Nanobody variants against a GIY-YIG domain protein

The target is a GIY-YIG domain-containing protein from Bacillaceae.

Target sequence: MIQEFQTPPAHHLYYAIFLLIEKECEVEIGKLGTYSFQRGVYVYVGSAKRNLKKRIERHICIEKKKRWHMDYIRPYGTILKIITYDDSLSECELAGKFIAKGKILVPRMGSSDCKCPSHFIYLGTPALPLTDEYIKSFNYK

Starting nanobody, numbered sequentially along the chain: QLQLVESGGGLVQAGGSMRLSCAASRNINNSVVGWHRQAPGKQRELVAKILDSSTYYADSVKGRFTISRDNTKNTVYLQMNSLKVEDTAVYYCAAYDFYAGQEYWGQGTQVTVSS

Here is the predicted structure of the unmutated complex.
Amino acid sequence: MIQEFQTPPAHHLYYAIFLLIEKECEVEIGKLGTYSFQRGVYVYVGSAKRNLKKRIERHICIEKKKRWHMDYIRPYGTILKIITYDDSLSECELAGKFIAKGKILVPRMGSSDCKCPSHFIYLGTPALPLTDEYIKSFNYK
Amino acid sequence: QLQLVESGGGLVQAGGSMRLSCAASRNINNSVVGWHRQAPGKQRELVAKILDSSTYYADSVKGRFTISRDNTKNTVYLQMNSLKVEDTAVYYCAAYDFYAGQEYWGQGTQVTVSS
């Protein structure tokens, strides 16, 4: 079962998209080059000052003209969870909390407009199964 | 940083019911929470899990077990009905917390179903 993404609160500006890559892959990420991605959970941190819902819906969609670094990795993973945030933390502060606990595989991915080392962070492989049956109820169609 | 404490286990006769609780030390609104069990001499298996309104159940417990969450109490429950001897196991609560980007496990609680 696949759920539609619900409208986030109007005052939310930032988001974290959790992506499960189930199979190791090599992917060309725009101009950043080609990188290997381990199996596991990743988080992509971003912002939208206008129409946050539309921005997130676009990231959920696989078939699209590529504009952001996220677009290149999107086809290789399944979205597990989307969290939206108010402005109590900046986009870079939010990315920083994940960087402190994770690993950067692709420097500057998603962070071309700021000084963060990356907005796409590897979080490891949990033992708790994050299976297709559960994930399908979360994915937007 | 996130602690999970299971409770509610014990001895119950076959056909009976029991509710397990998994109390979290902070809010789990952004967590996948699951119950695993491990019977003597067997591998640990996922029994049920919950994220938001979505649930999953292993085939062996479908229709008999219900997982639920009370976010105001930071607690996840496993309601076990129509218990069978083969449900005897140590039951573990686990959570993958998206907010922290990490996985956490409880210590386990014993459930023993006697015939």

Every structure and binding effect described here is a computational prediction rather than a measurement.

1. With Asp52 to Asn and Ser54 to His, the binder's predicted interaction is far weaker than that of the starting design, which remains the current lead. Asp52, in CDR2, forms a salt bridge with target Lys81, while Ser54 only grazes target Gln3 and Tyr134. Asn keeps roughly the shape of Asp without its charge, so the salt bridge is the likely casualty. The variant has no reliable pose, though, and the two swaps cannot be separated.

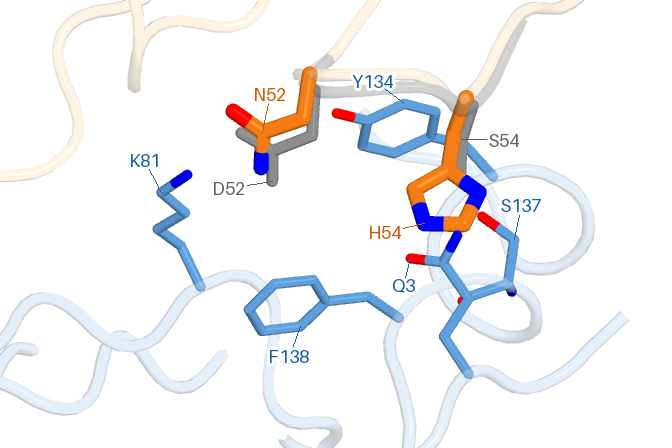
Asp52 to Asn and Ser54 to His near target Gln3, Lys81 and Tyr134, with old side chains gray, new ones orange and target residues blue. Each close-up shows one of several predicted models, with close polar atoms joined by dashes; only those that persist from model to model count as bonds in the text.

2. Carrying Leu51 to Asp, Tyr56 to His and Glu103 to Ile, the binder is expected to attach far less firmly. In the current lead, CDR2 residues Leu51 and Tyr56 rest on target Tyr134 and Glu133 respectively, and Glu103 in CDR3 hydrogen bonds to the backbone of target Ala127 and Leu128. An Ile side chain cannot make those bonds, and Asp puts a charge at a hydrophobic contact. Either could contribute, but no dependable pose emerges to check.

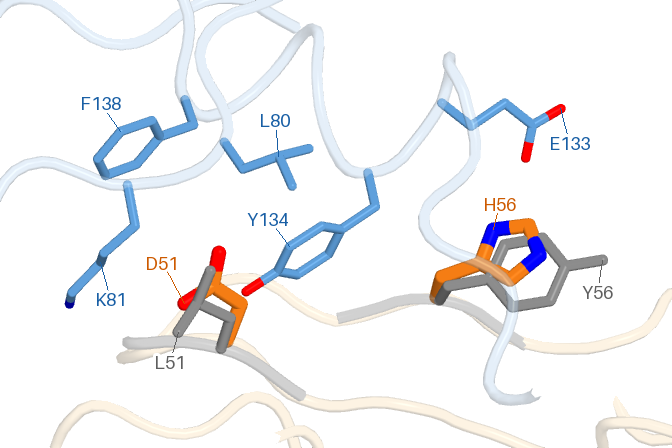
Leu51 to Asp and Tyr56 to His near target Glu133 and Tyr134.

3. Modelled binding drops after Ala95 to Tyr and Gln102 to Trp, both in CDR3. Ala95 just reaches target Leu128, and Gln102 lies against target Lys101 and hydrogen bonds to it. Two bulky rings may crowd the loop or cost it that bond, although where they would sit is uncertain.

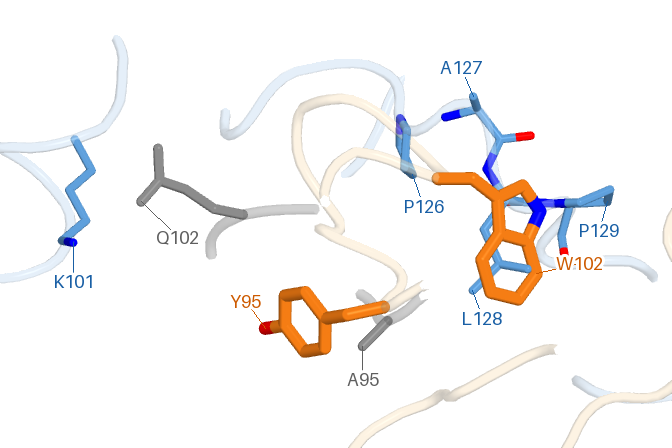
Ala95 to Tyr and Gln102 to Trp near target Lys101 and Leu128.

4. The binder swap Phe98 to Thr gives a predicted interaction far weaker than the current lead's. This CDR3 ring nestles against target Phe18, Leu80 and Lys81. The variant cannot be placed reliably, but short, polar Thr probably leaves much of that largely hydrophobic patch uncovered.

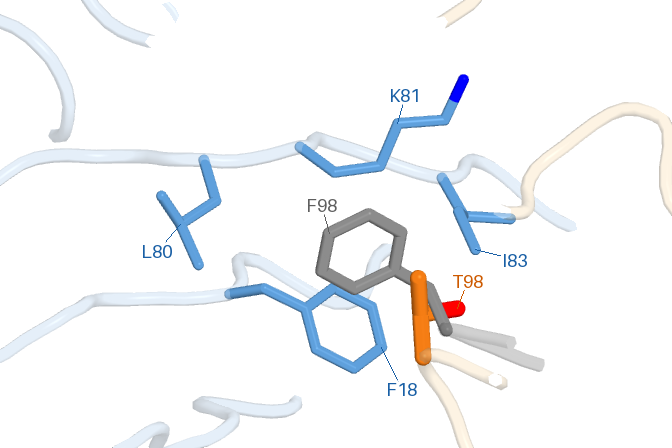
Binder Phe98 to Thr near target Phe18, Leu80 and Lys81.

5. With Gly101 to Ala, the binder is predicted to hold on more firmly. The CDR3 glycine only brushes target Leu123, whereas Ala packs against both Leu123 and the target's own Phe98, a helix residue. The added methyl plausibly fills a small hydrophobic gap, and replacing glycine may also steady the loop. This design becomes the current lead.

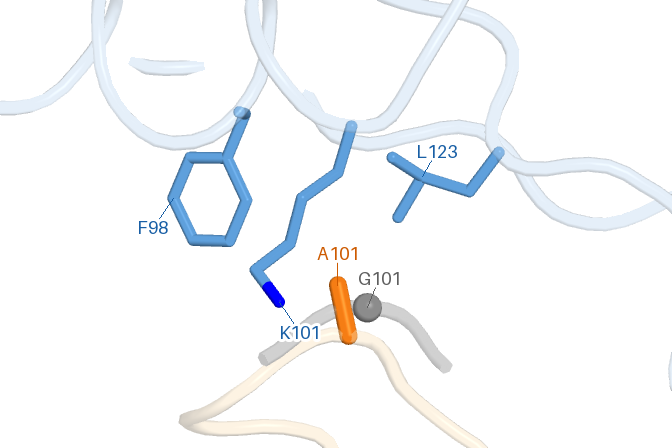
Binder Gly101 to Ala near target Phe98, Lys101 and Leu123.

6. Computed binding falls steeply after the binder swaps Gly34 to Ile, Lys49 to Leu and Phe98 to Tyr. Gly34 in CDR1 skims target Leu128, while Lys49 in CDR2 hydrogen bonds to the backbone of target Pro129 and leans on Tyr134. The design adds bulk at the first site, removes a hydrogen bond donor at the second and brings a hydroxyl toward the patch around target Phe18. With three changes and no trustworthy pose, the cause stays open.

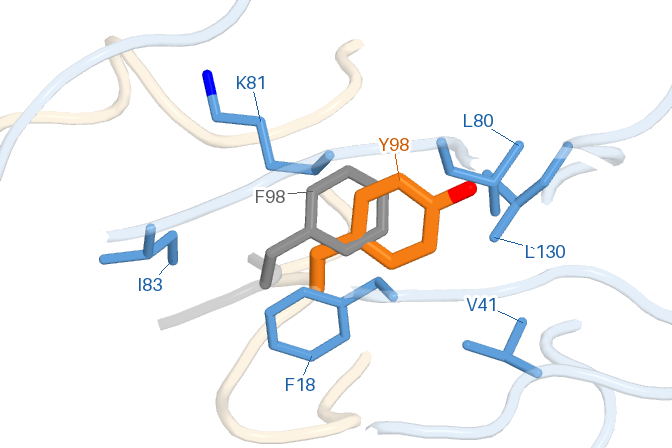
Binder Phe98 to Tyr near target Phe18, Val41, Leu80 and Leu130.

7. Asp52 to Met leaves the predicted interaction much weaker than that of the current lead. This time position 52 changes alone. Met is long and uncharged, so it cannot replace the salt bridge to target Lys81. That is the likeliest explanation, although the variant's contacts are unresolved.

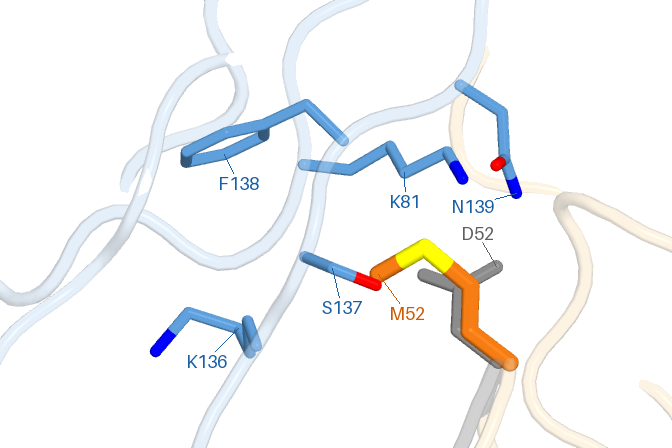
Asp52 to Met near target Lys81 and Ser137.

8. Carrying Tyr56 to Phe and Gln102 to Leu, the binder is expected to grip far less firmly. In the current lead, Tyr56 sits against target Asp132 and Gln102 hydrogen bonds to target Lys101. Both swaps strip polar groups from beside charged target residues, which may be unfavorable. No clear binding mode emerges, and neither swap can be singled out.

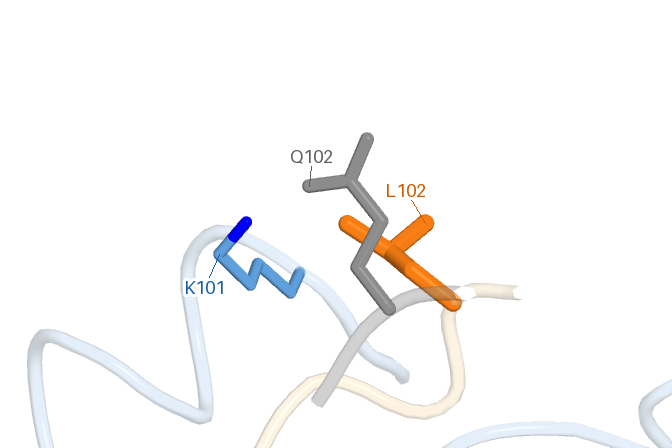
Gln102 to Leu beside target Lys101.

9. Modelled binding stays about level after Ser53 to Gln, so the swap is not carried forward. Neither side chain makes a lasting contact with the target. Although this CDR2 position adjoins the sensitive Asp52, it appears to contribute little to the interface.

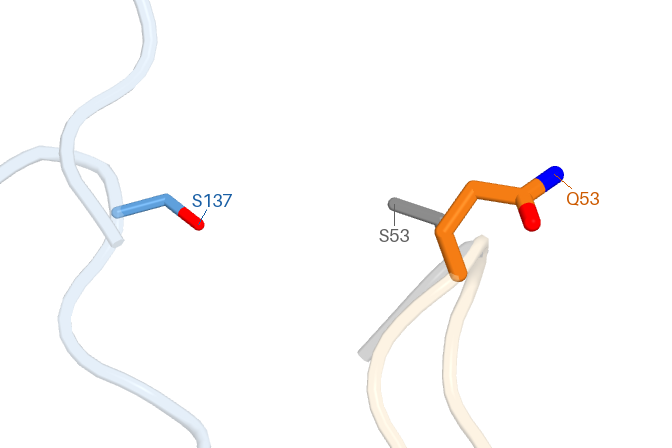
Ser53 to Gln, shown with target Ser137.

10. With Asp52 to Gln, the predicted interaction is far weaker than the current lead's. Gln can form hydrogen bonds but has no charge to pair with target Lys81, and the variant finds no convincing pose. Since polar Gln and hydrophobic Met both fare poorly as single swaps, the negative charge, perhaps together with Asp's short reach, seems to be what matters.

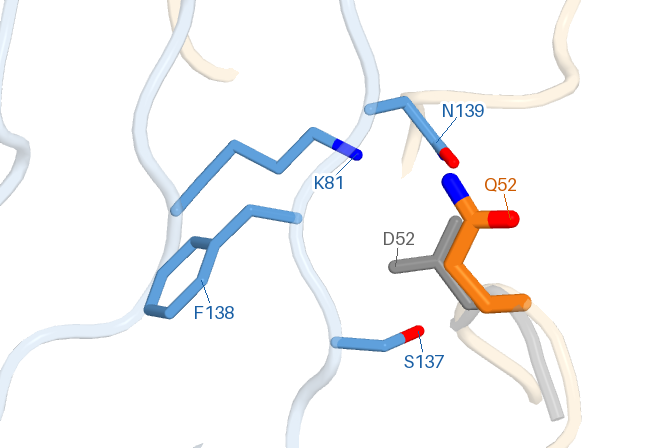
Asp52 to Gln near target Lys81 and Ser137.

11. Carrying Lys49 to Asp, Ser54 to Lys and Tyr99 to Arg, the binder is predicted to attach more firmly. Asp49 rests against target Pro129, giving up the lysine's backbone hydrogen bond there and its contact with target Tyr134. Lys54 only grazes target Gln3. In CDR3, Arg99 keeps the tyrosine's contact with target Tyr85 and adds Ile83 on the same strand. Elsewhere, some packing against target Lys81 and Leu130 is lost, so the contacts do not clearly explain the gain. All three swaps pass into the current lead.

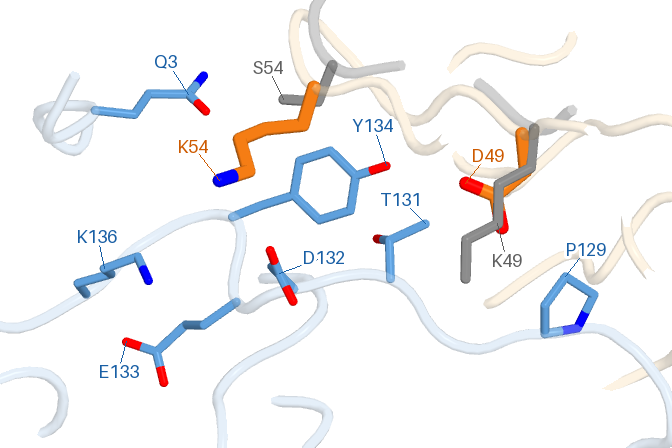
Ser54 to Lys and Lys49 to Asp near target Gln3, Pro129 and Tyr134.

12. Computed binding drops sharply after Asp49 to Lys. The reversal removes the Asp lying against target Pro129 and leaves no reliable pose, which supports keeping Asp49 in this background. Earlier leads accommodate Lys49, so its effect seems to depend on the other swaps. Together with Lys54 and Arg99, it may simply bring too much positive charge.

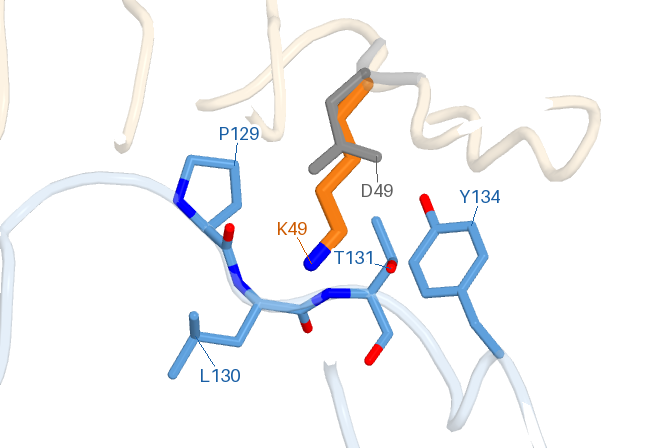
Asp49 to Lys near target Pro129 and Tyr134.

13. With Asp49 to Leu and Phe98 to Leu, the binder forms a weaker predicted interaction than the current lead does. Leu49 touches target Leu128 and Tyr134 in place of Pro129, while Leu98 keeps target Phe18 and Lys81 but no longer reaches Leu80. Neighboring CDR3 residues lose contacts with target Tyr85, Phe98 and Lys101, and binder Asp59 ends up near the like-charged target Glu133. The binder appears to settle into a poorer fit, which either swap could cause.

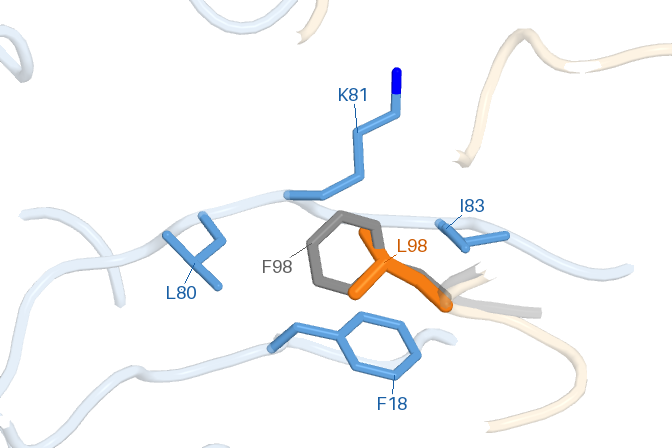
Binder Phe98 to Leu near target Phe18, Leu80 and Lys81.

14. Modelled binding rises after Lys54 to Ser and Arg99 to Glu, and this design becomes the current lead. Glu99 keeps the packing against target Ile83 and Tyr85, and adds a hydrogen bond to Tyr85 and a salt bridge with target Lys141. The restored Ser54 lies against target Tyr134. Binder Glu103 also engages target Leu128, while Ala101 and Gln102 lose contacts with target Phe98 and Lys101 respectively. Placing an acid beside Lys141 is an appealing explanation, but the gain belongs to the pair of swaps.

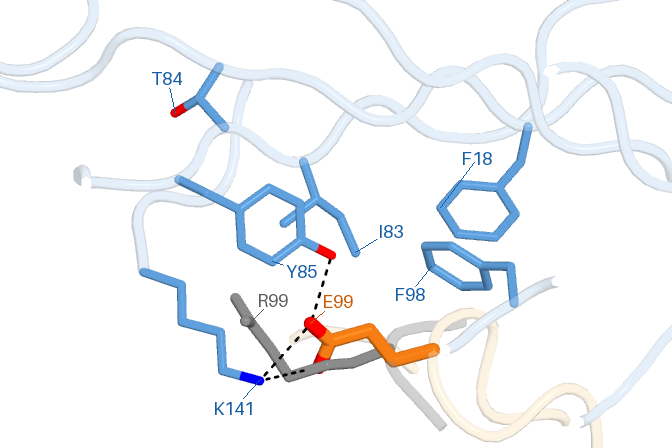
Arg99 to Glu near target Ile83, Tyr85 and Lys141.

15. Carrying Asn29 to Ile, Tyr56 to Leu and Phe98 to Trp, the binder is expected to attach much less firmly. Position 29 in CDR1 loses its backbone hydrogen bond to target Lys81, position 56 shifts from target Thr131 to Tyr134, and Glu103 stops packing against target Leu128. Trp98 keeps the phenylalanine's partners and even adds target Leu130. Either that extra contact fails to offset the losses or the larger ring itself strains the fit.

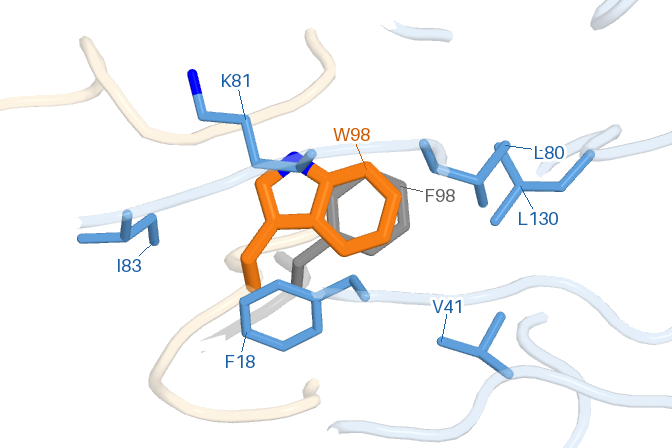
Binder Phe98 to Trp near target Phe18, Leu80, Lys81 and Leu130.

16. With Leu51 to Phe, Tyr96 to Phe and Glu99 to Phe, the predicted interaction is far weaker than the current lead's. Before the swaps, Leu51 rests on target Tyr134, and Tyr96 in CDR3 on target Pro126 and Leu130. A Phe at 99 can make neither the hydrogen bond to target Tyr85 nor the salt bridge to Lys141. That is a plausible cost, but the pose is uncertain and the other swaps may matter as much.

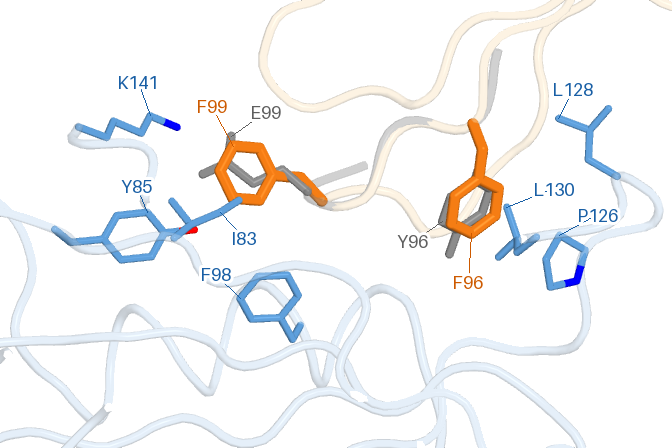
Glu99 to Phe and Tyr96 to Phe near target Tyr85, Pro126, Leu130 and Lys141.

Design 14 is the best overall, with predicted binding far better than the start and a confidently modelled interface. Its net changes are Lys49 to Asp, Tyr99 to Glu and Gly101 to Ala.

Final sequence: QLQLVESGGGLVQAGGSMRLSCAASRNINNSVVGWHRQAPGKQRELVADILDSSTYYADSVKGRFTISRDNTKNTVYLQMNSLKVEDTAVYYCAAYDFEAAQEYWGQGTQVTVSS

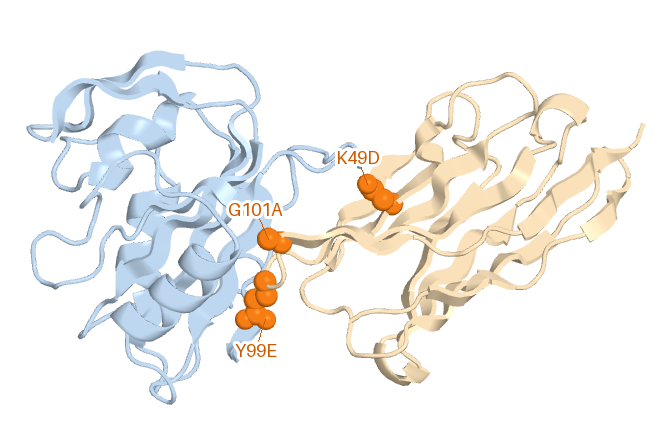
The whole final complex, with the target pale blue, the binder pale orange and side chains that differ from the start as orange spheres.

For this target, the predictions favor well-placed acids around snug hydrophobic contacts. Single swaps give the clearest support to four binder residues. Asp52 pairs with target Lys81, Phe98 covers target Phe18, Leu80 and Lys81, and Ala101 sets a methyl against target Leu123. Asp49, which hydrogen bonds to target Tyr134 in the final model, is preferred over Lys in the background where they are compared.

The predictions also favor Glu99 beside target Tyr85 and Lys141, Leu51 and Ser54 against target Tyr134, and Glu103 on the backbone of target Ala127 and Leu128. That evidence comes from combined swaps, as does the case for keeping binder Tyr56, Tyr96 and Gln102, so it is less certain.

To preserve predicted binding, avoid neutral residues at binder position 52, a small polar residue at 98, and positive charges at 49, 54 and 99 together. Be wary, too, of trading polar interface residues for hydrophobic ones: every design here that does so is predicted to bind less well.